Changing an antibody Fv against a Burkholderiales AMP-binding enzyme

A loop arginine stood out on the target, an AMP-binding enzyme from Burkholderiales: the starting antibody both rested against it and hydrogen-bonded to its backbone. All structures and outcomes here were predicted by a model, and none was verified by measurement.

Target sequence: SNIYPREVEEKVLAHPAIAEAVVLGVPDPVWGEVGVMVCVLRPGETLEEEALLAWLGSRMARYKLPRQVFFWDALPRSGYGKITKKLVREALRERGCLAPA

Starting Fv: VH: DVQLQESGPSLVKPSQTLSLTCSVTGDSIWFVKWSWIRKFPGNRLEYMGFVRMEDYEYYNPSLKSRISITRDTSKNQYYLDLNSVTTEDTATYYCANRGFSYWGQGTLVTVSA VL: DIVLTQSPATLSVTPGNSVSLSCRASQSISNQLHWYQQKSHESPRLLIKYASTLQSGIPSRFSGSGSGTDFTLSINSVETEDFGMYFCQQYYNLPYTFGGGTKLEIK

Co-folded model of the target and the binder:
């Protein structure tokens, strides 16, 4: 796949405003798959999506960057407290942020 | 600074395709969302969708089967096509970008027989 | 979709007085709430981004507050050019949505 979730997640966590981040691949008719990122900001912080993308773009190759960033209050967790990409994907779909399954 | 200008027909017949152009000057940043928003009579605003990076797009589910947003980076323009219009699509159409810091002047499109 | 409810629908004020406009979200949207002014026959003008950050070029008599579900736009000492429509808009999830607006008019 052309999605680099771990690398993007590690880079974005270096940003002082970001507390948590998850990157998911989603289908795309041109690229086959593109990245979508969901972030939680540290309390009291503000961050514009386009400012974050500019920040990431100066630190990694463009093709690795997510095509959409969402800022949520919290990431969904399993009953064992783990953040999983399945739960995040389900939350994105439930909110209308992805195409229907 | 960024400037946006909508252009296209002011009158479209029902069942036709509404096609609009947004011309952008001063901003070539590849990661911005190049958006369309419309305002209906009665002051209701609706976000229609965006294109980003020429090839990534999002459409409001309420319009998904009828809407297409595309971009020509060589002309710094992006486009709205809304198929199968009805009188309920009569609205002022705006293009906007950069977290909606920049809006075009808007263009009224009336859908009428 | 996230529903934004603005109140009041119409607010009458004498120039020089101060007002507050309310926007309530159907779920928490953190601070991802923007405020716009729209005068007749003009495009929307961004006033406040992220609940409380004043957009460049906007007079300091405008301010915003709130987080989560309840947000307020305040205008200190309303001037005649401030009359018009005010909309809130959430930038938290797609599709982005707008409130129904508050009309600010002369008393």
């Amino acid at each position: 796949s052309n999605i680099y979730p771990r690398e993007v997640e590690e880079k974005v966590l270096a940003h002082p405003a970001i507390a948590e981040a998850v990157v998911l691949g989603v289908p795309d008719p041109v690229w086959g798959e593109v990245g979508v990122m969901v972030c939680v900001l540290r309390p009291g912080e503000t961050l514009e999506e386009e400012a974050l993308l500019a920040w990431l773009g100066s630190r990694m190759a463009r093709y690795k960057l997510p095509r959409q960033v969402f800022f949520w209050d919290a990431l969904p967790r399993s009953g064992y407290g783990k953040i999983t990409k399945k739960l995040v994907r389900e939350a994105l779909r439930e909110r209308g942020c992805l195409a229907p399954a | 600074d960024v400037q946006l200008q909508e252009s296209g027909p002011s009158l479209v017949k029902p069942s036709q395709t509404l096609s609009l152009t947004c011309s952008v000057t001063g901003d070539s940043i590849w990661f911005v969302k190049w958006s369309w928003i419309r305002k209906f009579p009665g002051n209701r605003l609706e976000y229609m969708g965006f294109v980003r990076m020429e090839d990534y797009e999002y459409y409001n589910p309420s319009l998904k089967s009828r809407i297409s947003i595309t971009r020509d980076t060589s002309k710094n323009q992006y486009y709205l096509d809304l198929n199968s219009v009805t009188t309920e699509d009569t609205a002022t159409y705006y293009c906007a970008n950069r977290g909606f810091s920049y809006w075009g002047q808007g263009t009224l499109v009336t859908v009428s027989a | 979709d996230i529903v934004l409810t603005q109140s009041p629908a119409t607010l009458s004020v004498t120039p020089g007085n101060s007002v507050s406009l309310s926007c309530r979200a159907s779920q928490s949207i953190s601070n991802q709430l923007h405020w716009y002014q729209q005068k007749s026959h003009e495009s929307p003008r961004l006033l406040i981004k992220y609940a409380s950050t004043l957009q460049s070029g906007i007079p300091s008599r405008f301010s915003g507050s709130g987080s989560g579900t309840d947000f307020t736009l305040s205008i200190n000492s309303v001037e005649t050019e401030d009359f018009g429509m005010y909309f809130c808009q959430q930038y938290y999830n797609l599709p982005y949505t707008f409130g129904g607006g508050t009309k600010l008019e002369i008393k």

Numbering is sequential along each chain and follows no antibody scheme. The arginine was target R67, and the site also included an acidic run at E48, E49 and E50 and an aromatic strand from F70 to W72. Each round changed the parent, meaning the best design so far.

Round 1. As a result of light-chain Y50R in CDR-L2 and L94F in CDR-L3, predicted affinity fell sharply. In the parent, Y50 lay against target E48 and L94 against target F70. An arginine beside a glutamate and one ring beside another looked chemically reasonable, but the variant could not be placed reliably, so no contacts explained the loss.

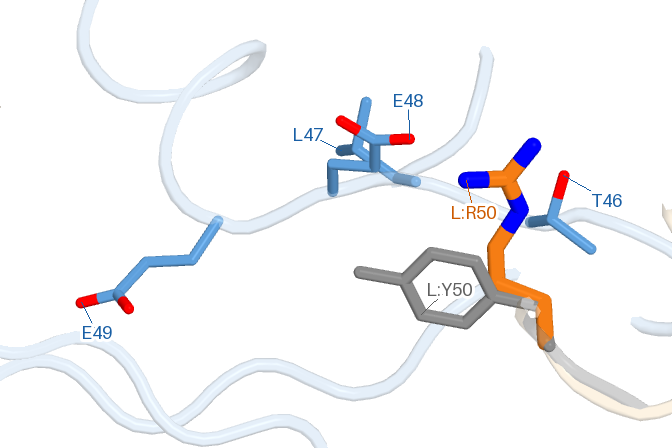
Light-chain Y50R is laid onto the parent's pose, with the old side chain gray, the new one orange and target T46, L47, E48 and E49 blue. Here and below, any dashes link polar atoms that lie close in one sampled model; the description keeps to bonds found in a majority of the models.

Round 2. Versus the parent, the variant with heavy-chain F31Y in CDR-H1 and R52G in CDR-H2 was predicted to be much the weaker binder. F31 had covered target helix residues E50, L53 and A54, while R52 had formed salt bridges with target E49 and E50 and a hydrogen bond to the R67 backbone. No dependable pose emerged. Glycine could replace none of the arginine's bonds, a plausible cause.

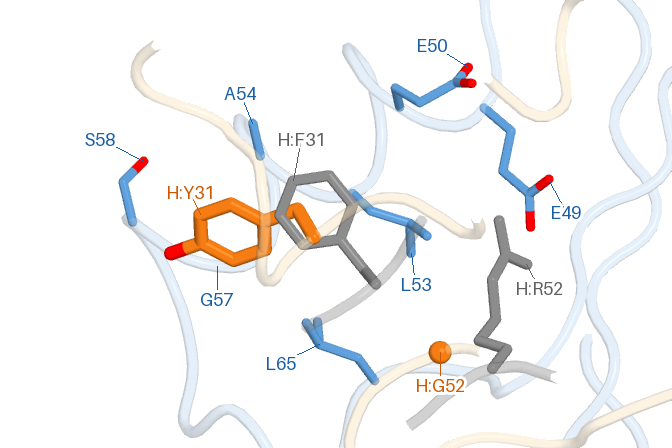
Heavy-chain F31Y and R52G are shown with target E49, E50, L53 and A54.

Round 3. Adding heavy-chain I29G in CDR-H1, with E54L and E57K in CDR-H2, was expected to make binding much tighter, and this variant became the parent. E54 had made no lasting contact, whereas L54 nestled against target W31 and R67 and hydrogen-bonded through its backbone to W31. Leucine probably suited the indole ring and the arginine's hydrocarbon stem. Positions 29 and 57 stayed off the target but may have contributed through loop shape or charge. Elsewhere, CDR-H1 contacts shifted and light-chain Q32 gained a hydrogen bond to the target F71 backbone.

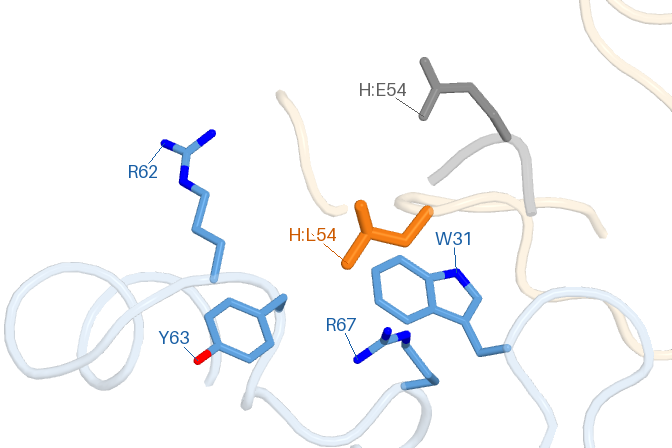
Heavy-chain E54L is shown with target W31, R62, Y63 and R67, the old binder laid onto the new pose.

Round 4. Introduced into the parent, heavy-chain V32I in CDR-H1 and R52K severely compromised computed affinity. V32 had only grazed target E50, while R52 had linked target E49 and the R67 backbone. The model found no convincing placement. Lysine kept the charge, so arginine's reach and forked tip may have mattered, although the bulkier isoleucine could also have been responsible.

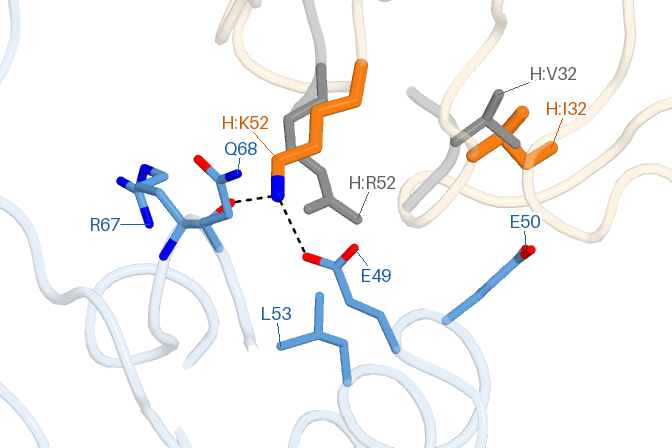
Heavy-chain R52K and V32I appear beside target E49, E50 and R67.

Round 5. Heavy-chain V32P and F50I with light-chain Y92G, compared with the parent, were predicted to reduce affinity greatly. V32 and F50 had merely brushed target E50 and Q68, respectively, but Y92 in CDR-L3 had leaned on target W72 and hydrogen-bonded to the D73 backbone. The new pose was uncertain. Adding proline and glycine while removing two rings may have disturbed the loops.

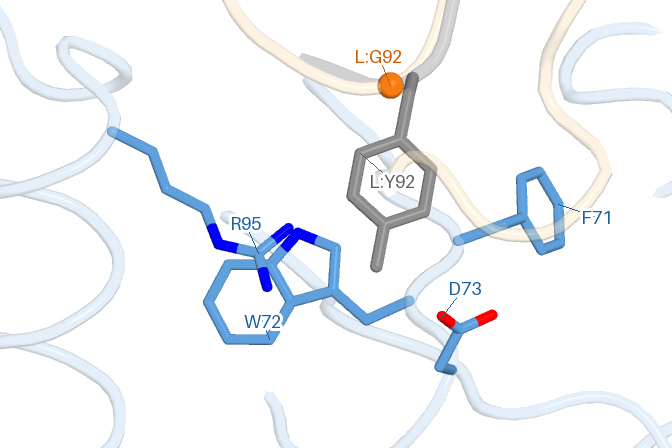
Light-chain Y92G is shown with target F71, W72, D73 and R95.

Round 6. As a result of heavy-chain F31Y and light-chain Y91S in CDR-L3, predicted affinity increased, and both changes were carried forward. Y31 still met target E50 and A54 but gave up L53 and L65. S91 lost the tyrosine's faint touch on target E49. These contacts did not account for the gain, and neither change could be credited alone.

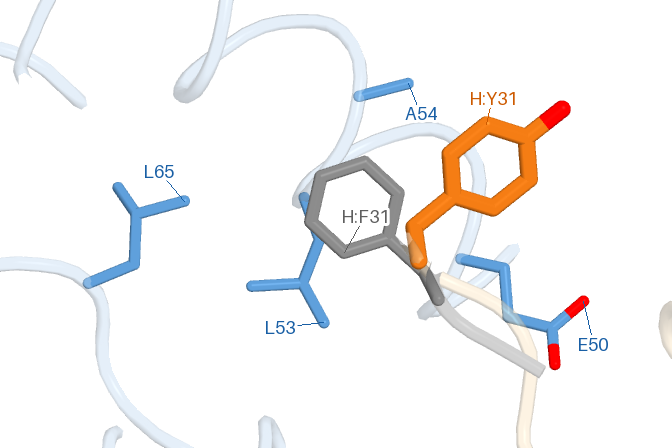
Heavy-chain F31Y is shown with target E50, L53, A54 and L65.

Round 7. Versus the new parent, the heavy-chain L54R and D55I variant was modelled as the weaker binder. In CDR-H2, I55 settled against target V30 and W31, where aspartate had hardly reached V30. However, R54 lost the leucine's hold on target W31, Y63 and R67. Repulsion from R67 was a possible reason, and the added packing next door apparently did not compensate.

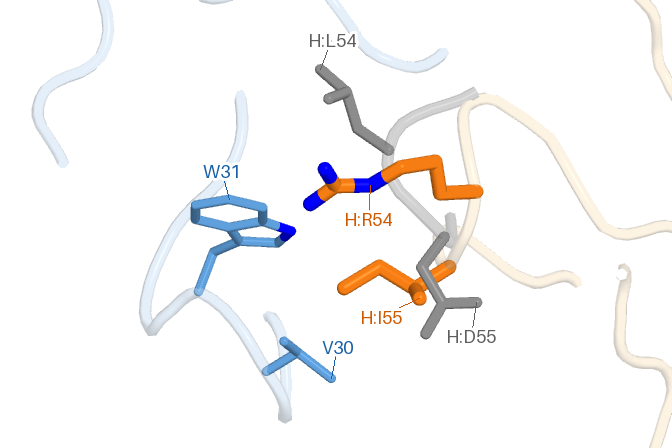
Heavy-chain L54R and D55I appear with target V30 and W31, the old binder laid onto the new pose.

Round 8. Adding heavy-chain Y56M in CDR-H2 and light-chain L94V was expected to weaken binding. M56 stayed against target R67 and Q68 but lost the tyrosine's contact with V34 and its hydrogen bond to Q68. V94 kept target F70 and added C97. The visible losses lay at position 56, suggesting that a flat ring filled that spot better than a flexible chain.

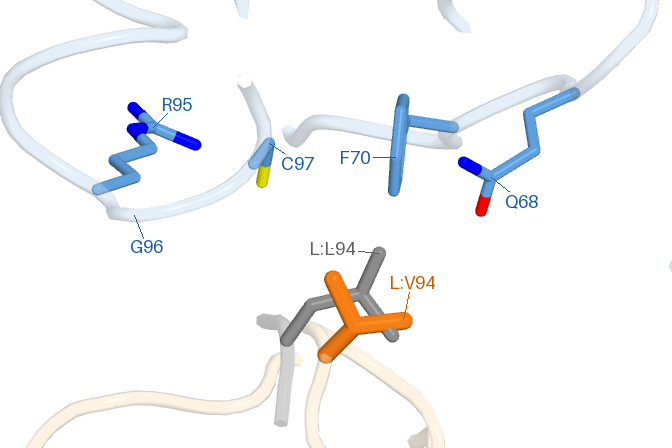
Light-chain L94V is shown with target Q68, F70, R95 and C97.

Round 9. Introduced together, heavy-chain Y56F and light-chain Y92F roughly conserved predicted affinity, and the parent was retained. F56 kept target V34 and R67 while letting go of Q68. F92 lost the hydrogen bond that Y92 made to target R95 in this parent, and only skimmed F70, F71 and R95. Both hydroxyls seemed dispensable, although new packing of light-chain L94 against target Q68 may have offset a cost.

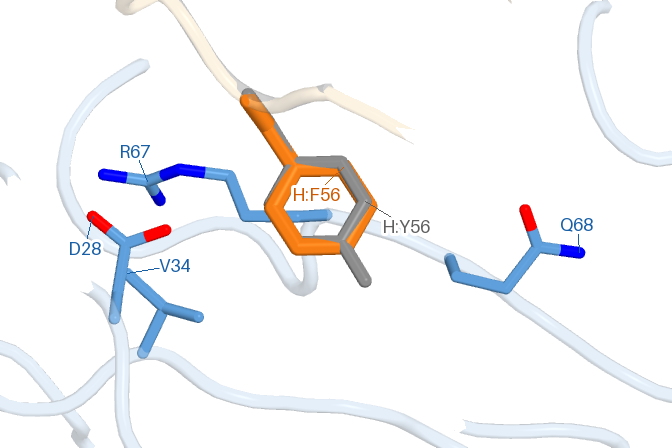
Heavy-chain Y56F is shown with target D28, V34, R67 and Q68.

Round 10. Heavy-chain R52F and light-chain S28R in CDR-L1, compared with the parent, were predicted to reduce affinity. F52 lay against target L53 and R67, but a ring could supply neither the salt bridge to E49 nor the hydrogen bond to the R67 backbone. Light-chain position 28 remained at the fringe of target D73, so the lost polar bonds were the likelier cause.

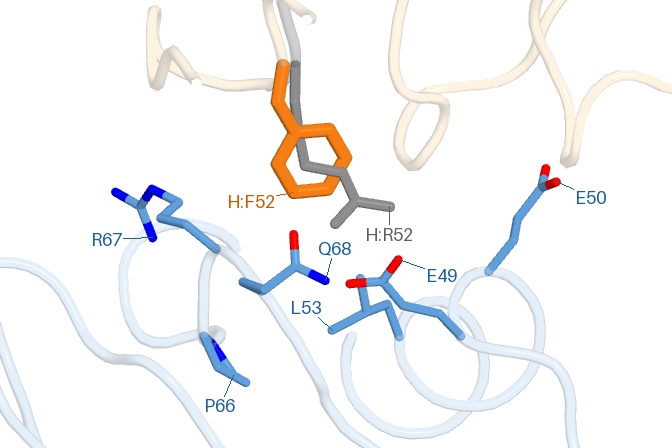
Heavy-chain R52F appears among target E49, E50, L53 and R67.

Round 11. As a result of heavy-chain W30F and L54I with light-chain Y50R, computed affinity decreased. W30 in CDR-H1 had spread across target L53, A54, G57, R62 and L65, whereas the smaller F30 reached only R62. I54 kept target W31 and R67 but missed Y63. Light-chain R50 gained a salt bridge to target E48 and contact with T46, apparently too little to repay the lost packing.

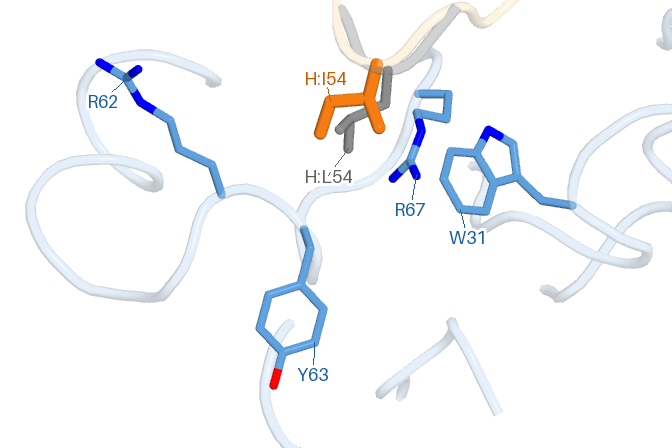
Heavy-chain L54I is shown with target W31, R62, Y63 and R67.

Round 12. Versus the parent, the heavy-chain R52D and G99R variant was predicted to bind far more weakly. D52 traded the arginine's bonds for a salt bridge with target R67. In CDR-H3, R99 paired with target E48 and E50, replacing the glycine's backbone hydrogen bond to E50. The new charges were complementary, so the original bonds may have had better geometry or cost less in displaced water.

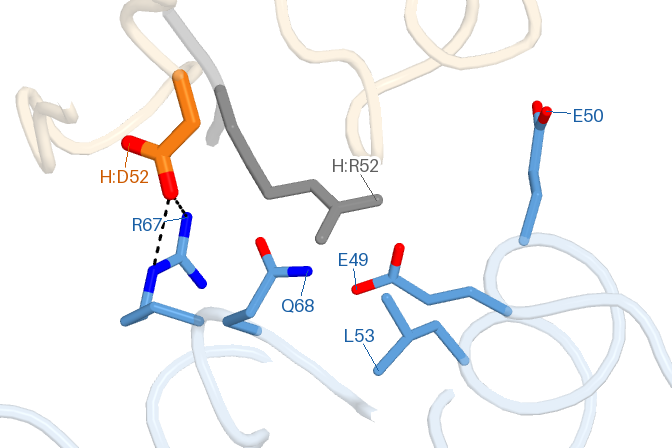
Heavy-chain R52D is shown with target E49, E50 and R67.

Round 13. Adding heavy-chain Y31F, L54D and K57R was expected to make binding much weaker. F31 regained target L53 and L65 but left E50, and position 57 remained out of contact. D54 lost target W31, Y63 and R67, probably because a short, charged side chain suited that largely nonpolar patch poorly. Nearby, heavy-chain R52 lost its salt bridge to target E49 and sat near the like charge of R67.

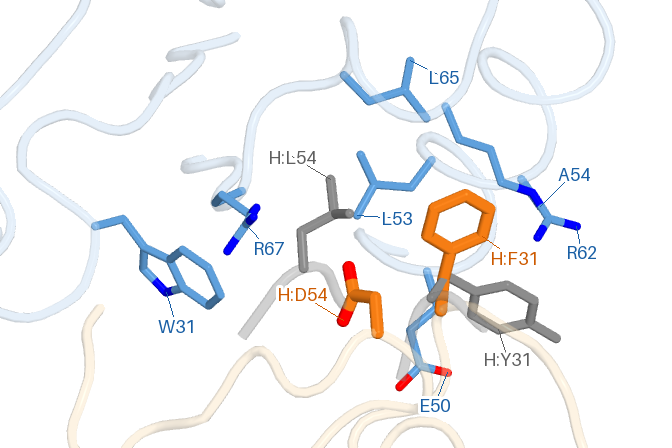
Heavy-chain Y31F and L54D appear with target W31, E50, L53, A54, L65 and R67.

Round 14. Introduced into the parent, heavy-chain W30M and L54Q with light-chain framework K49N compromised predicted affinity. M30 retained only target R62 from the tryptophan's broad footprint. Q54 kept the backbone bond to target W31 and hydrogen-bonded to R67, but no longer lay against W31 or Y63. N49 reduced a salt bridge with target E48 to a hydrogen bond. Any of these could have contributed.

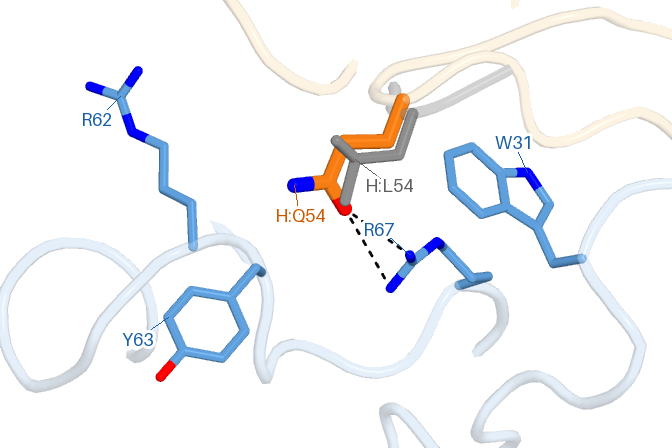
Heavy-chain L54Q is shown with target W31, R62, Y63 and R67.

Round 15. Heavy-chain Y56G, R98D and G99D, compared with the parent, were predicted to reduce affinity steeply. Glycine removed the ring that had met target V34, R67 and Q68. In CDR-H3, R98 had lightly touched target E50 and G99 had bonded to it. Aspartates there would probably repel the acidic run, though no trustworthy pose was available to show it.

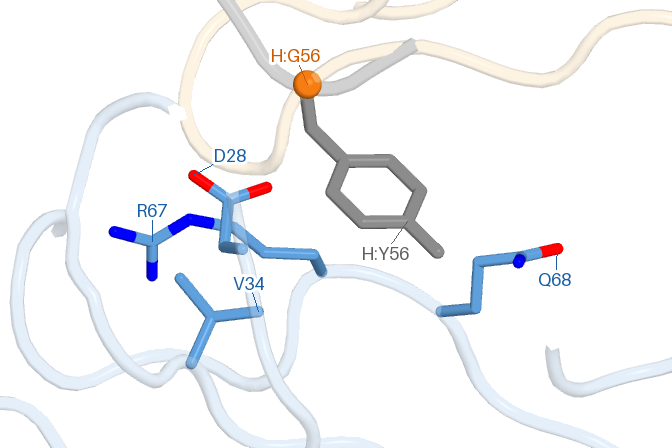
Heavy-chain Y56G is laid onto the parent's pose beside target D28, V34, R67 and Q68.

Round 16. As a result of heavy-chain G99T with light-chain N93Q and L94R, modelled affinity dropped sharply. T99 touched target E48 but lost the backbone bond to E50. Q93 stayed against target R95 and added a hydrogen bond to the E94 backbone. R94 left target F70 and bonded to Q68 and the R95 backbone. The added polar bonds seemed a poor exchange for the leucine's packing and the glycine's bond.

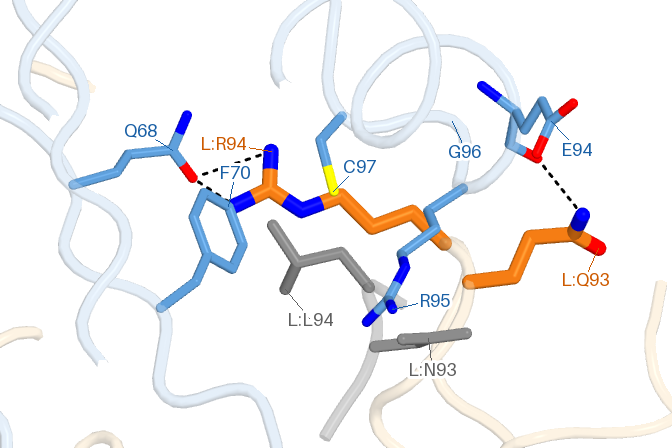
Light-chain L94R and N93Q appear with target Q68, F70, E94 and R95.

Round 17. Versus the parent, the heavy-chain V32H, R52Y and Y56S variant was predicted to be a far weaker binder. H32 added a hydrogen bond to target E50, which valine had simply touched. Y52 rested on target L53 and R67 without the arginine's polar bonds, and S56 bonded to target R67 but lost V34 and Q68. The CDR-H2 losses probably outweighed the new bonds.

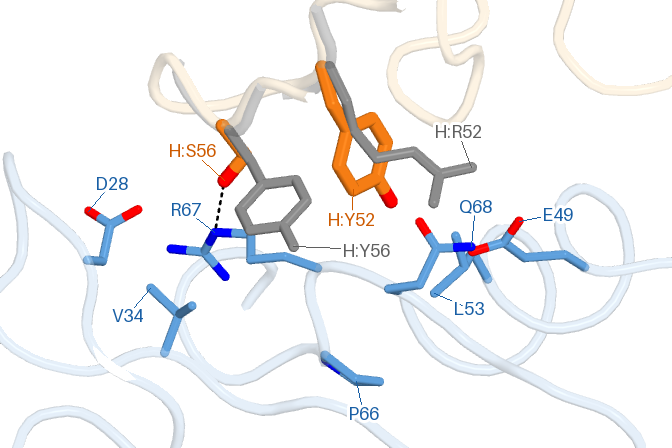
Heavy-chain R52Y and Y56S are shown with target V34, E49, L53, R67 and Q68.

The best design overall came from round 6 and was predicted to bind far better than the start. It carried heavy-chain I29G, F31Y, E54L and E57K, together with light-chain Y91S.

Final Fv: VH: DVQLQESGPSLVKPSQTLSLTCSVTGDSGWYVKWSWIRKFPGNRLEYMGFVRMLDYKYYNPSLKSRISITRDTSKNQYYLDLNSVTTEDTATYYCANRGFSYWGQGTLVTVSA VL: DIVLTQSPATLSVTPGNSVSLSCRASQSISNQLHWYQQKSHESPRLLIKYASTLQSGIPSRFSGSGSGTDFTLSINSVETEDFGMYFCQQSYNLPYTFGGGTKLEIK

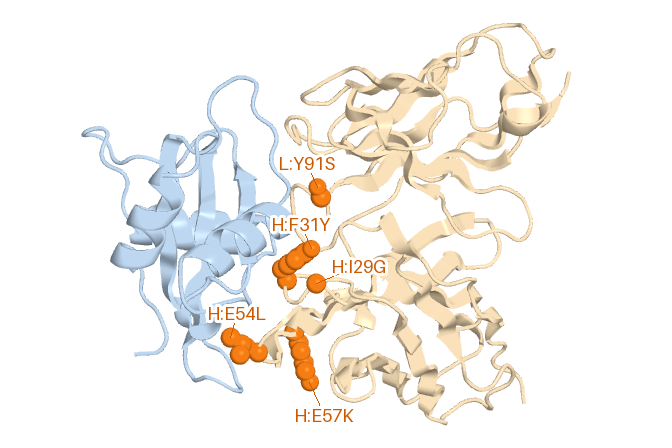
The whole final complex is shown with the target pale blue, the binder pale orange and the side chains that differ from the start as orange spheres.

Because changes always came in groups, the preferences at single positions remained inferences. In the heavy chain, the predictions favored leucine at 54 against target W31, Y63 and R67, arginine at 52 linking target E49 to the R67 backbone, and an aromatic ring at 56 over target V34 and R67. They also favored the broad tryptophan at 30, tyrosine at 31 alongside light-chain S91, and glycine at 99 with its backbone bonded to target E50. In the light chain, they favored keeping K49 and Y50 at target E48, a ring at 92, and leucine at 94 against target F70.

The predictions disfavored a charge at heavy-chain 54, smaller side chains at heavy-chain 30, acidic CDR-H3 residues facing the target's glutamates, and every tested replacement of heavy-chain R52, even lysine. New salt bridges and hydrogen bonds generally did not raise predicted affinity when they came at the expense of these contacts.